The target is 2-dehydro-3-deoxygluconokinase from Pseudomonadota.

Target sequence: MSMLRIASIGECMIEIQDMADGTTRRTFGGDTLNVAVYAKRALGDQAACVSYVSALGDDPFSLEMRDFIATEAIDTSTVLSLPGQLPGLYAITLENGERKPWFWRSQAAARQLVQAPAFTELCARLEDYDALYFSGITLGILDPDSRTRLLTFLGRMRHAGKTIIFDTNYRPRLWQSQAEAQQAVTDALQVCTLALPTFEDEQALFGDACASDTIVRIQRSGVGEIVVKQGAEPCLGRCAESDFEVAPMQVSQPVDTTAAGDSFNGAYIAARLNGKSAEQAAADGHRMASHVIGYRGAIVPQLQH

Starting binder sequence: MIKEIIRSVKEYKDKGDDSAMMLIVKFAKEKFGNEEDDPKSEKILMQLLHLAYIIYIDPSDENIKKLEEFLEKIEKQ

The two are predicted to dock like this:
């Protein structure tokens, strides 16, 4: 029985936050790791390898992060170790009752992934994979030459018939300008086979007036499968020549929506690789997101059945 | 703030409380302001957090003194 092999490429950070009860919580997080976790969970008992592709240091935080990722049954053999480097940091403070995020990631090991000596051999290993996932955050942490190298590799994988999955996940602070971000995302869409954007990001970055306009713009880049997430509103999708709309599950009291999009993406990917239709995959995505938003934090207790 | 950080790292082994890590983040914010992703301040912050982590594993007087002296050096700048 052949094993499905899925890679998620990006950055995982140390996360530290003030809690309302006065305690401090330290964990790890990153959009691409969240997608890997939820894809693995959605695949369940299937013979599937979900690999995280990133770079860490050899410090205690990097070692603890590798262990954390491994507890989710995510393959870490594709996480490079760069001696003397450190992971990035994301902190949430409470200031007058308002949650305020802070980032220290400009020197993070993940930014050196493509420049690492082992990167060429890593890409050779990834040629055996069925699907590769990356995001606008993946691109935003890379310098322009590294972006070009990564996208060239992903373009080769698309030509080899692999599934190349992208979520714009626009974070303005990662980019020198909006124009730089627009160009990088446009370049990513040219190698992408499946786009899983959120409308608010596309509106912020490209000025799209509605989700249908987002679908048309992304389709023009050559993307054959598109699902535009709209939070609590139905997602809007196009696969081949078929349009669809799938409503999310109603959730009476959401607790934390931070990883709603990532959990949707993970479950959607898993369903599609299992041969489910795009509409069913969107329903699975909504079901995972509805579970995840019921808990605080990005990686939540696993759904039983 | 330095005294609070030192008290908190000493208490970690008994309480398992990560408060020292957040106090260090707040110390760095007060010293370096709103310059997120500044390479110099980021390196200093991560070195401080690393020292705190070492104390979590080995709360010897020597390790605690290293963190305290580094914090005092930064505060004087």
């Amino acid at each position: 029985m052949s094993m499905l092999r899925i890679a998620s490429i990006g950055e995982c950070m140390i996360e530290i936050q003030d809690m309302a009860d006065g305690t401090t919580r330290r964990t790890f997080g990153g959009d691409t790791l969240n997608v890997a976790v939820y894809a693995k969970r959605a695949l369940g008992d299937q013979a599937a390898c979900v690999s995280y592709v990133s770079a860490l240091g050899d410090d205690p935080f990097s070692l603890e992060m590798r262990d954390f990722i491994a507890t989710e049954a995510i393959d870490t053999s594709t996480v490079l170790s760069l001696p003397g480097q450190l992971p990035g940091l994301y902190a949430i403070t409470l200031e007058n009752g308002e949650r305020k995020p802070w980032f220290w990631r400009s020197q993070a090991a993940a930014r050196q992934l493509v420049q690492a000596p082992a990167f060429t051999e890593l890409c050779a290993r990834l040629e055996d994979y069925d699907a590769l996932y990356f995001s606008g955050i993946t691109l935003g942490i890379l310098d322009p030459d590294s972006r070009t190298r990564l996208l060239t590799f992903l373009g080769r994988m698309r030509h080899a018939g692999k599934t190349i999955i992208f979520d714009t996940n626009y974070r303005p602070r990662l980019w020198q300008s909006q124009a730089e971000a627009q160009q990088a995302v446009t370049d990513a869409l040219q190698v992408c086979t499946l786009a899983l954007p959120t409308f608010e990001d596309e509106q912020a970055l490209f000025g799209d007036a509605c989700a249908s306009d987002t679908i048309v713009r992304i389709q023009r880049s050559g993307v054959g499968e598109i699902v535009v997430k709209q939070g609590a509103e139905p997602c809007l999708g196009r696969c081949a020549e078929s349009d669809f709309e799938v409503a999310p599950m109603q959730v009476s009291q959401p607790v934390d929506t931070t990883a709603a999009g990532d959990s949707f993406n993970g479950a959607y990917i898993a369903a599609r690789l299992n041969g489910k239709s795009a509409e069913q995959a969107a329903a699975d995505g909504h079901r995972m997101a509805s579970h995840v938003i019921g808990y605080r934090g990005a990686i939540v207790p696993q759904l039983q059945h | 703030m330095i005294k609070e950080i030192i008290r908190s790292v000493k208490e970690y082994k008994d309480k398992g409380d990560d408060s020292a890590m957040m106090l260090i983040v707040k110390f760095a914010k007060e010293k370096f302001g709103n310059e997120e992703d500044d390479p110099k301040s980021e390196k200093i912050l991560m070195q401080l957090l690393h020292l705190a982590y070492i104390i979590y594993i080995d709360p010897s007087d020597e390790n605690i003194k290293k963190l305290e002296e580094f914090l005092e050096k930064i505060e004087k700048q």

All structures here are models of the binder with its target, and every outcome is a prediction drawn from them rather than a measurement.

## Trial 1: M21G/K26S/L49F

In the binder's second helix, M21 rests on target F61, while K26 pairs with target D18 and touches T93. L49, in the third helix, contacts target F61 and L89. Substituting all three is predicted to be severely damaging. The variant has no reliable placement on the target. Lost packing, a lost salt bridge or crowding by phenylalanine could each contribute.

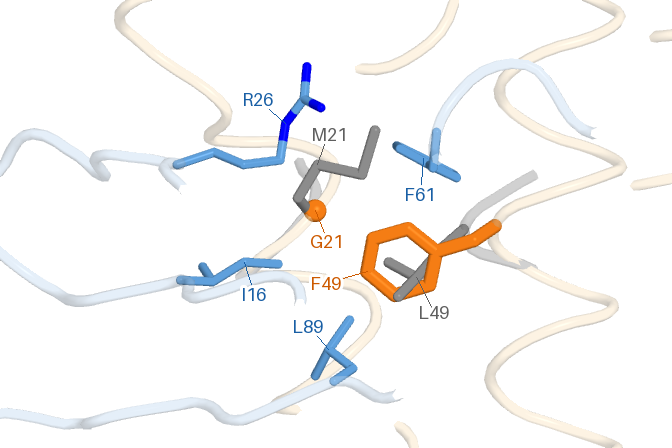
L49F and M21G near target I16, R26, F61 and L89, with old side chains gray, new ones orange and target residues blue. Here and below, any dashes link polar atoms that lie close in one sampled model; a bond that most other predictions lack is treated as absent in the text.

## Trial 2: Y53F

Binder Y53, in the third helix, lies against target P60, F61 and E64 and hydrogen-bonds to E64. With phenylalanine, the modelled interface deteriorates. The ring keeps P60 and F61 but loses E64, and some packing elsewhere disappears, suggesting that this position benefits from a polar group.

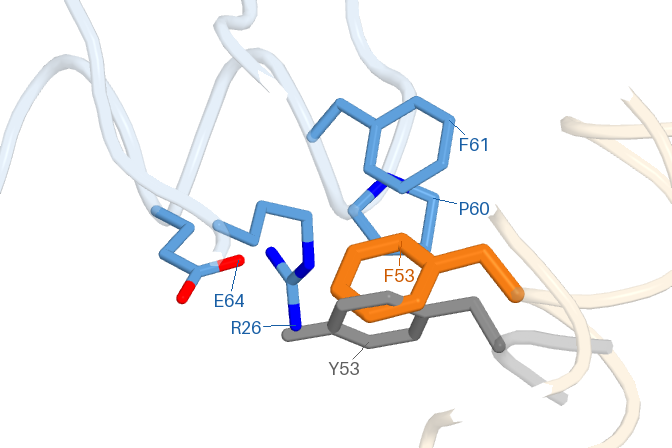
Y53F with target R26, P60, F61 and E64.

## Trial 3: K29F

Binder K29, in the second helix, lies along target W102 and W104 and forms a salt bridge with E95. Phenylalanine here is predicted to be highly damaging. No convincing complex emerges. A rigid ring may fit beside the tryptophans less well than a flexible chain.

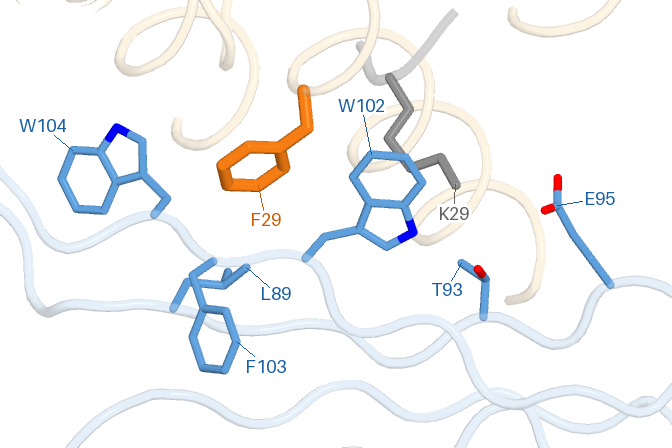
K29F among target E95, W102 and W104.

## Trial 4: K29E/Y53F

These substitutions alter the binder lysine paired with target E95 and the tyrosine bonded to target E64. The modelled interface deteriorates sharply, leaving the binder's position uncertain. Glutamate could repel E95, but Y53F is already unfavorable alone, so their shares cannot be separated.

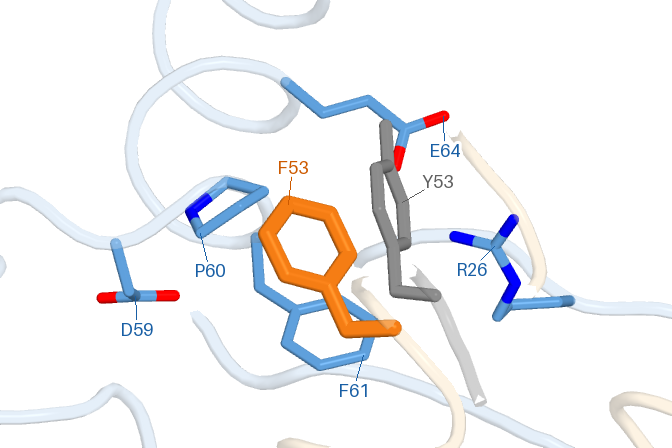
Y53F laid onto the earlier design's pose, near target P60, F61 and E64.

## Trial 5: D18F/E35D

Binder D18, in the second helix, touches target T24 and forms a salt bridge with R26. Binder E35, in a loop, has no lasting target contact. The pair is predicted to be advantageous, and this variant becomes the parent.

F18 packs against T24 and R26, and its backbone hydrogen-bonds to that of T24. Nearby, binder D17 gains target T23 and binder M21 gains I16, while D35 stays out of contact. A closer fit along this target strand plausibly outweighs the lost salt bridge, although neither substitution is tested alone.

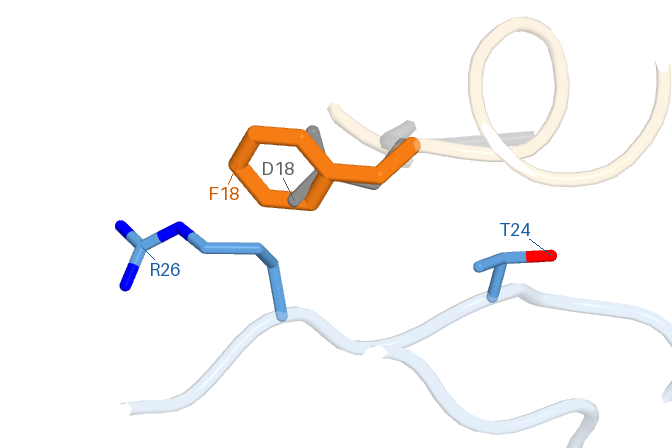
D18F beside target T24 and R26.

## Trial 6: S19T/M21Q/K43R

Binder S19 grazes target G22, T23 and T24, M21 packs against I16, R26 and F61, and K43 in the third helix touches Q107. With all three replaced, the modelled interface deteriorates.

Q21 hydrogen-bonds to R26 but gives up the hydrophobic contacts, T19 only brushes T24, and R43 has no stable partner. Binder D17 and F18 also lose their hydrogen bonds to the T24 backbone. Removing methionine from a nonpolar patch is a likely, though unisolated, cause.

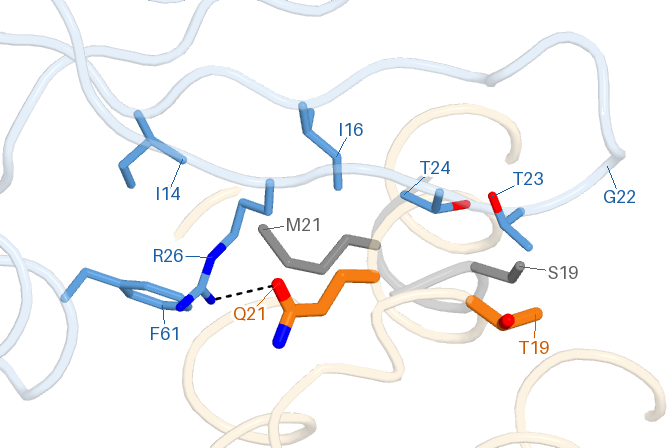
M21Q and S19T near target I16, T24, R26 and F61.

## Trial 7: P39G/K43R

Binder P39 and K43, early in the third helix, both touch target Q107. Changing them together is predicted to be strongly damaging. G39 hardly reaches Q107, R43 hydrogen-bonds to it, and binder E36 loses a salt bridge with target R173. These shifts do not readily explain so large a decline.

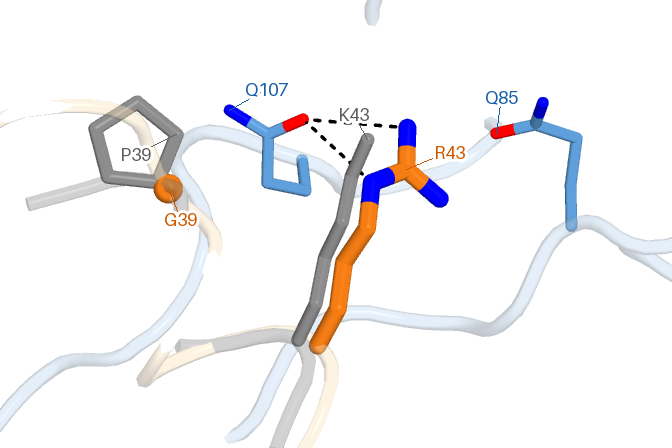
P39G and K43R near target Q85 and Q107.

## Trial 8: K29M

Binder K29 still pairs with target E95 and lies against W102 and W104. With methionine, the modelled interface deteriorates greatly, and no dependable arrangement is found. Methionine keeps a flexible chain but lacks the charge, which appears to matter in this parent.

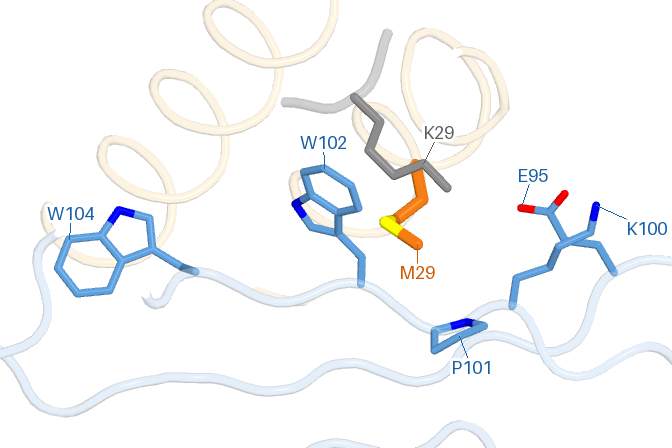
K29M with target E95, W102 and W104.

## Trial 9: K29M/N34G/H50V

The same substitution at binder K29 now accompanies changes to loop residue N34, which touches target W102, and third-helix H50, which touches target D59 and L86. The modelled interface improves, and all three are carried forward.

M29 packs against W102 and W104, G34 skims both, and V50 meets F61. Binder L45 also regains target L89. The E95 salt bridge is therefore dispensable in this setting. Glycine may let the loop relax, or valine may seat the helix better, but the two are not tested separately.

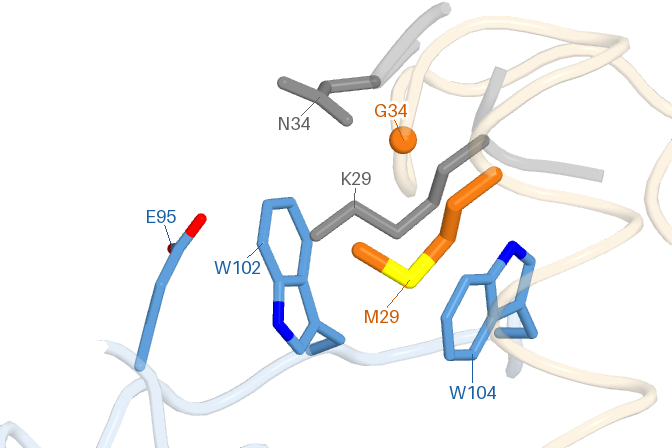
K29M and N34G near target E95, W102 and W104.

## Trial 10: S19T

Binder S19, in the second helix, has only glancing contact with target G22 and T24. Threonine is predicted to be tolerated, with no clear gain, so the parent stays. T19 merely brushes T24, leaving its extra methyl little to do.

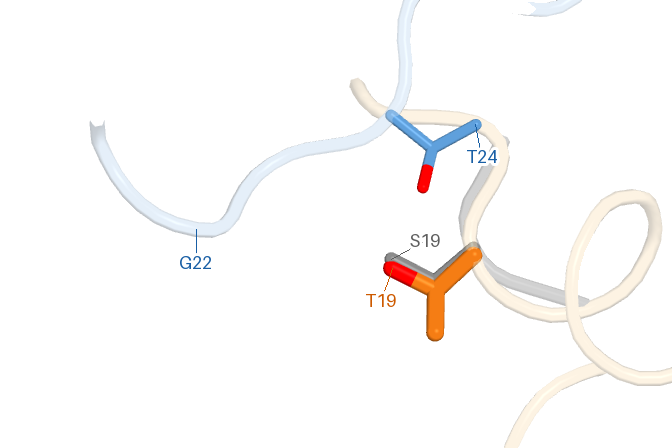
S19T beside target G22 and T24.

## Trial 11: Y53E

Binder Y53 packs against target P60, F61 and E64, with a hydrogen bond to E64. Glutamate is predicted to be advantageous, giving a new parent.

E53 keeps P60 and F61 and forms a salt bridge with target R26, while binder K26 regains target T93. The new charge pair apparently outweighs the like charge of nearby E64. Both tyrosine and glutamate find a polar partner here, which phenylalanine does not.

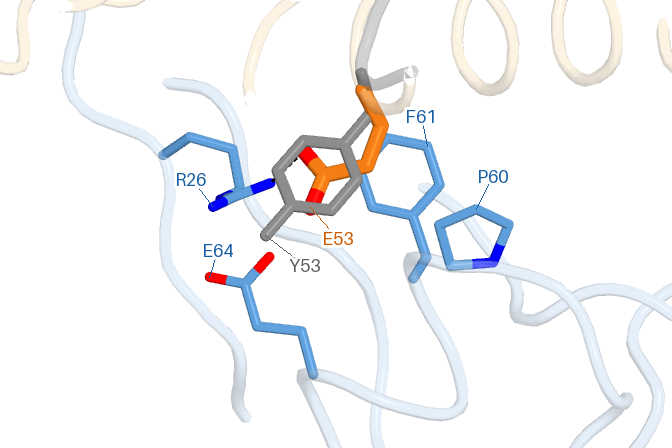
Y53E among target R26, P60, F61 and E64.

## Trial 12: P39G

Binder P39 rests on target Q107. With glycine as the only substitution, the modelled interface holds about level, and the parent is kept. G39 scarcely touches Q107, so this contact seems to add little here. Trial 7 differed in both its parent and the accompanying K43R.

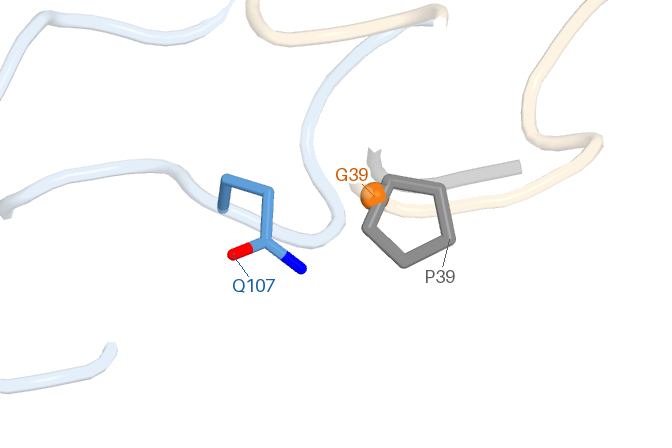
P39G next to target Q107.

## Trial 13: D37T/K43R

Neither binder D37, in the loop, nor K43 holds a lasting target contact in this parent. The substitutions are predicted to be tolerated and are not retained. T37 stays unengaged, while R43 hydrogen-bonds to the backbone of target G84 and touches L86. Binder M22 loses target T24 and binder K26 loses T93, perhaps offsetting those gains.

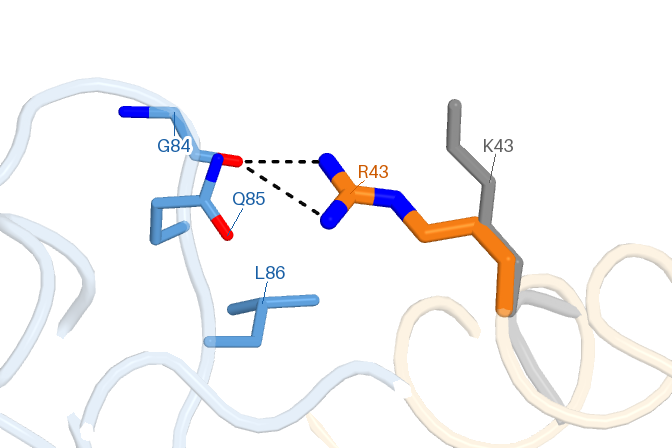
K43R near target G84, Q85 and L86.

## Trial 14: S19T/E30K/M46L

Binder S19 lightly touches target G22 through T24, E30 makes no persistent contact, and third-helix M46 packs against target L89. Replacing them leaves the modelled interface about as good, and the parent stands. L46 reaches both L86 and L89, while T19 remains marginal and K30 unengaged. Leucine seems a comparable fit for this nonpolar spot.

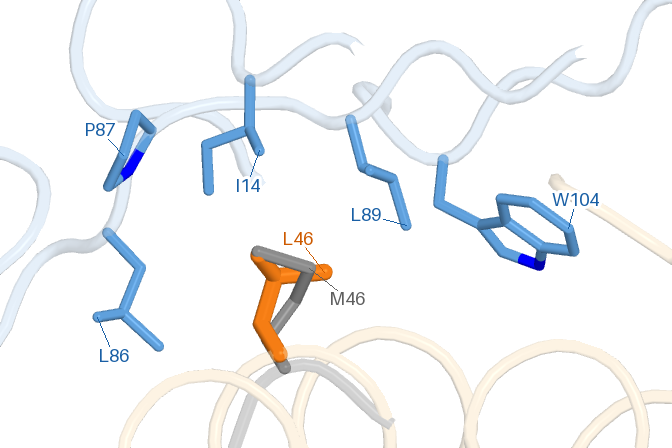
M46L near target L86, P87 and L89.

## Trial 15: A28H/M46L/Q47E

Binder M46 contacts target L89, whereas A28 in the second helix and Q47 in the third have no regular partners. This combination is predicted to be tolerated, without displacing the parent. L46 keeps L89, H28 just grazes W104, and E47 makes no stable contact, so the core packing probably changes little.

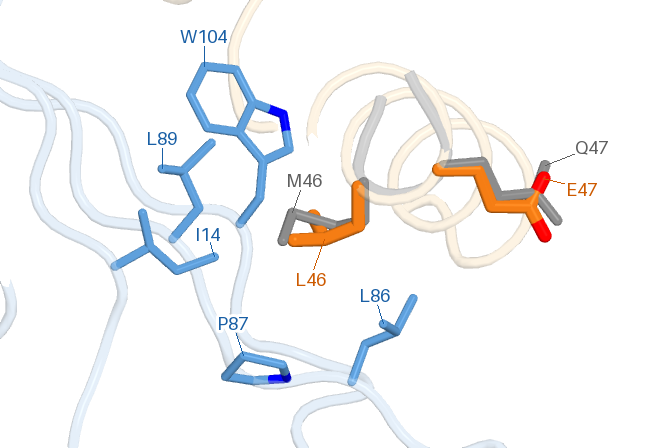
M46L and Q47E near target L86, L89 and W104.

## Trial 16: S19H/M21E/E42Q

Binder S19 skims target G22 through T24, and M21 packs against I16 and F61. Third-helix E42 lies along target W104 through Q107, hydrogen-bonding to the S106 side chain and the backbone of R105, S106 and Q107. After these substitutions, the modelled interface deteriorates, and the parent is kept.

E21 forms a salt bridge with R26 but loses I16 and F61. Q42 keeps much of the network, trading the R105 backbone bond for one to W104, and H19 barely meets T24. As in trial 6, lost hydrophobic packing at position 21 is a plausible cause, though the other substitutions may contribute.

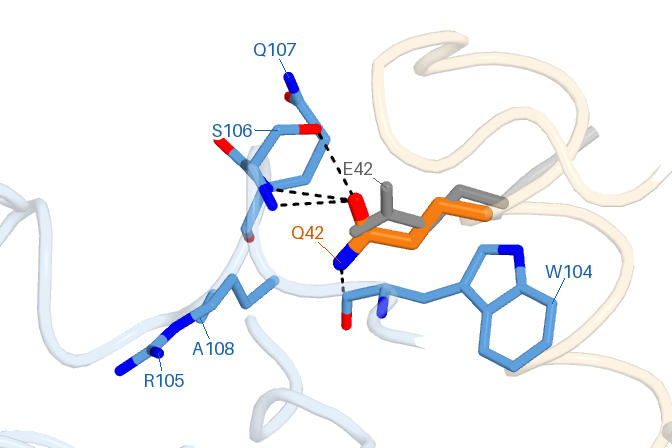
E42Q beside target W104, R105, S106 and Q107.

## The final design and the target's preferences

The best design comes from trial 11 and carries D18F/K29M/N34G/E35D/H50V/Y53E. Its modelled interface is confidently placed and much improved over the start.

Final binder sequence: MIKEIIRSVKEYKDKGDFSAMMLIVKFAMEKFGGDEDDPKSEKILMQLLVLAEIIYIDPSDENIKKLEEFLEKIEKQ

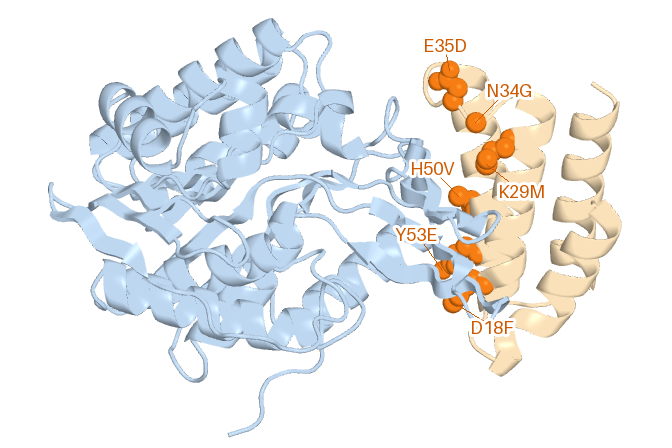
The whole final complex, with the target pale blue, the binder pale orange and side chains that differ from the start as orange spheres.

The predictions favor nonpolar side chains across the target's exposed strands and neighboring F61. Binder M21, M22, L49 and V50 together cover target I16, F61 and T93, while V25, M29, L45 and M46 cover L89, W102 and W104. Leucine also serves at position 46, and F18 suits target T24 and R26.

Around this core, the models favor polar partners: binder E53 with target R26, binder K26 with target D18, binder D17 and F18 with the backbone of target T24, and binder E42 with the target's R105 to Q107 loop. Binder positions 19, 28, 30, 37 and 47 appear to contribute little.

The predictions argue against phenylalanine at binder positions 29 and 53 and, less directly, against glycine or polar residues at 21. Context also matters: methionine at 29 is favorable only alongside N34G/H50V, and P39G and K43R, tolerated separately in a later parent, are predicted to be damaging together in an earlier one.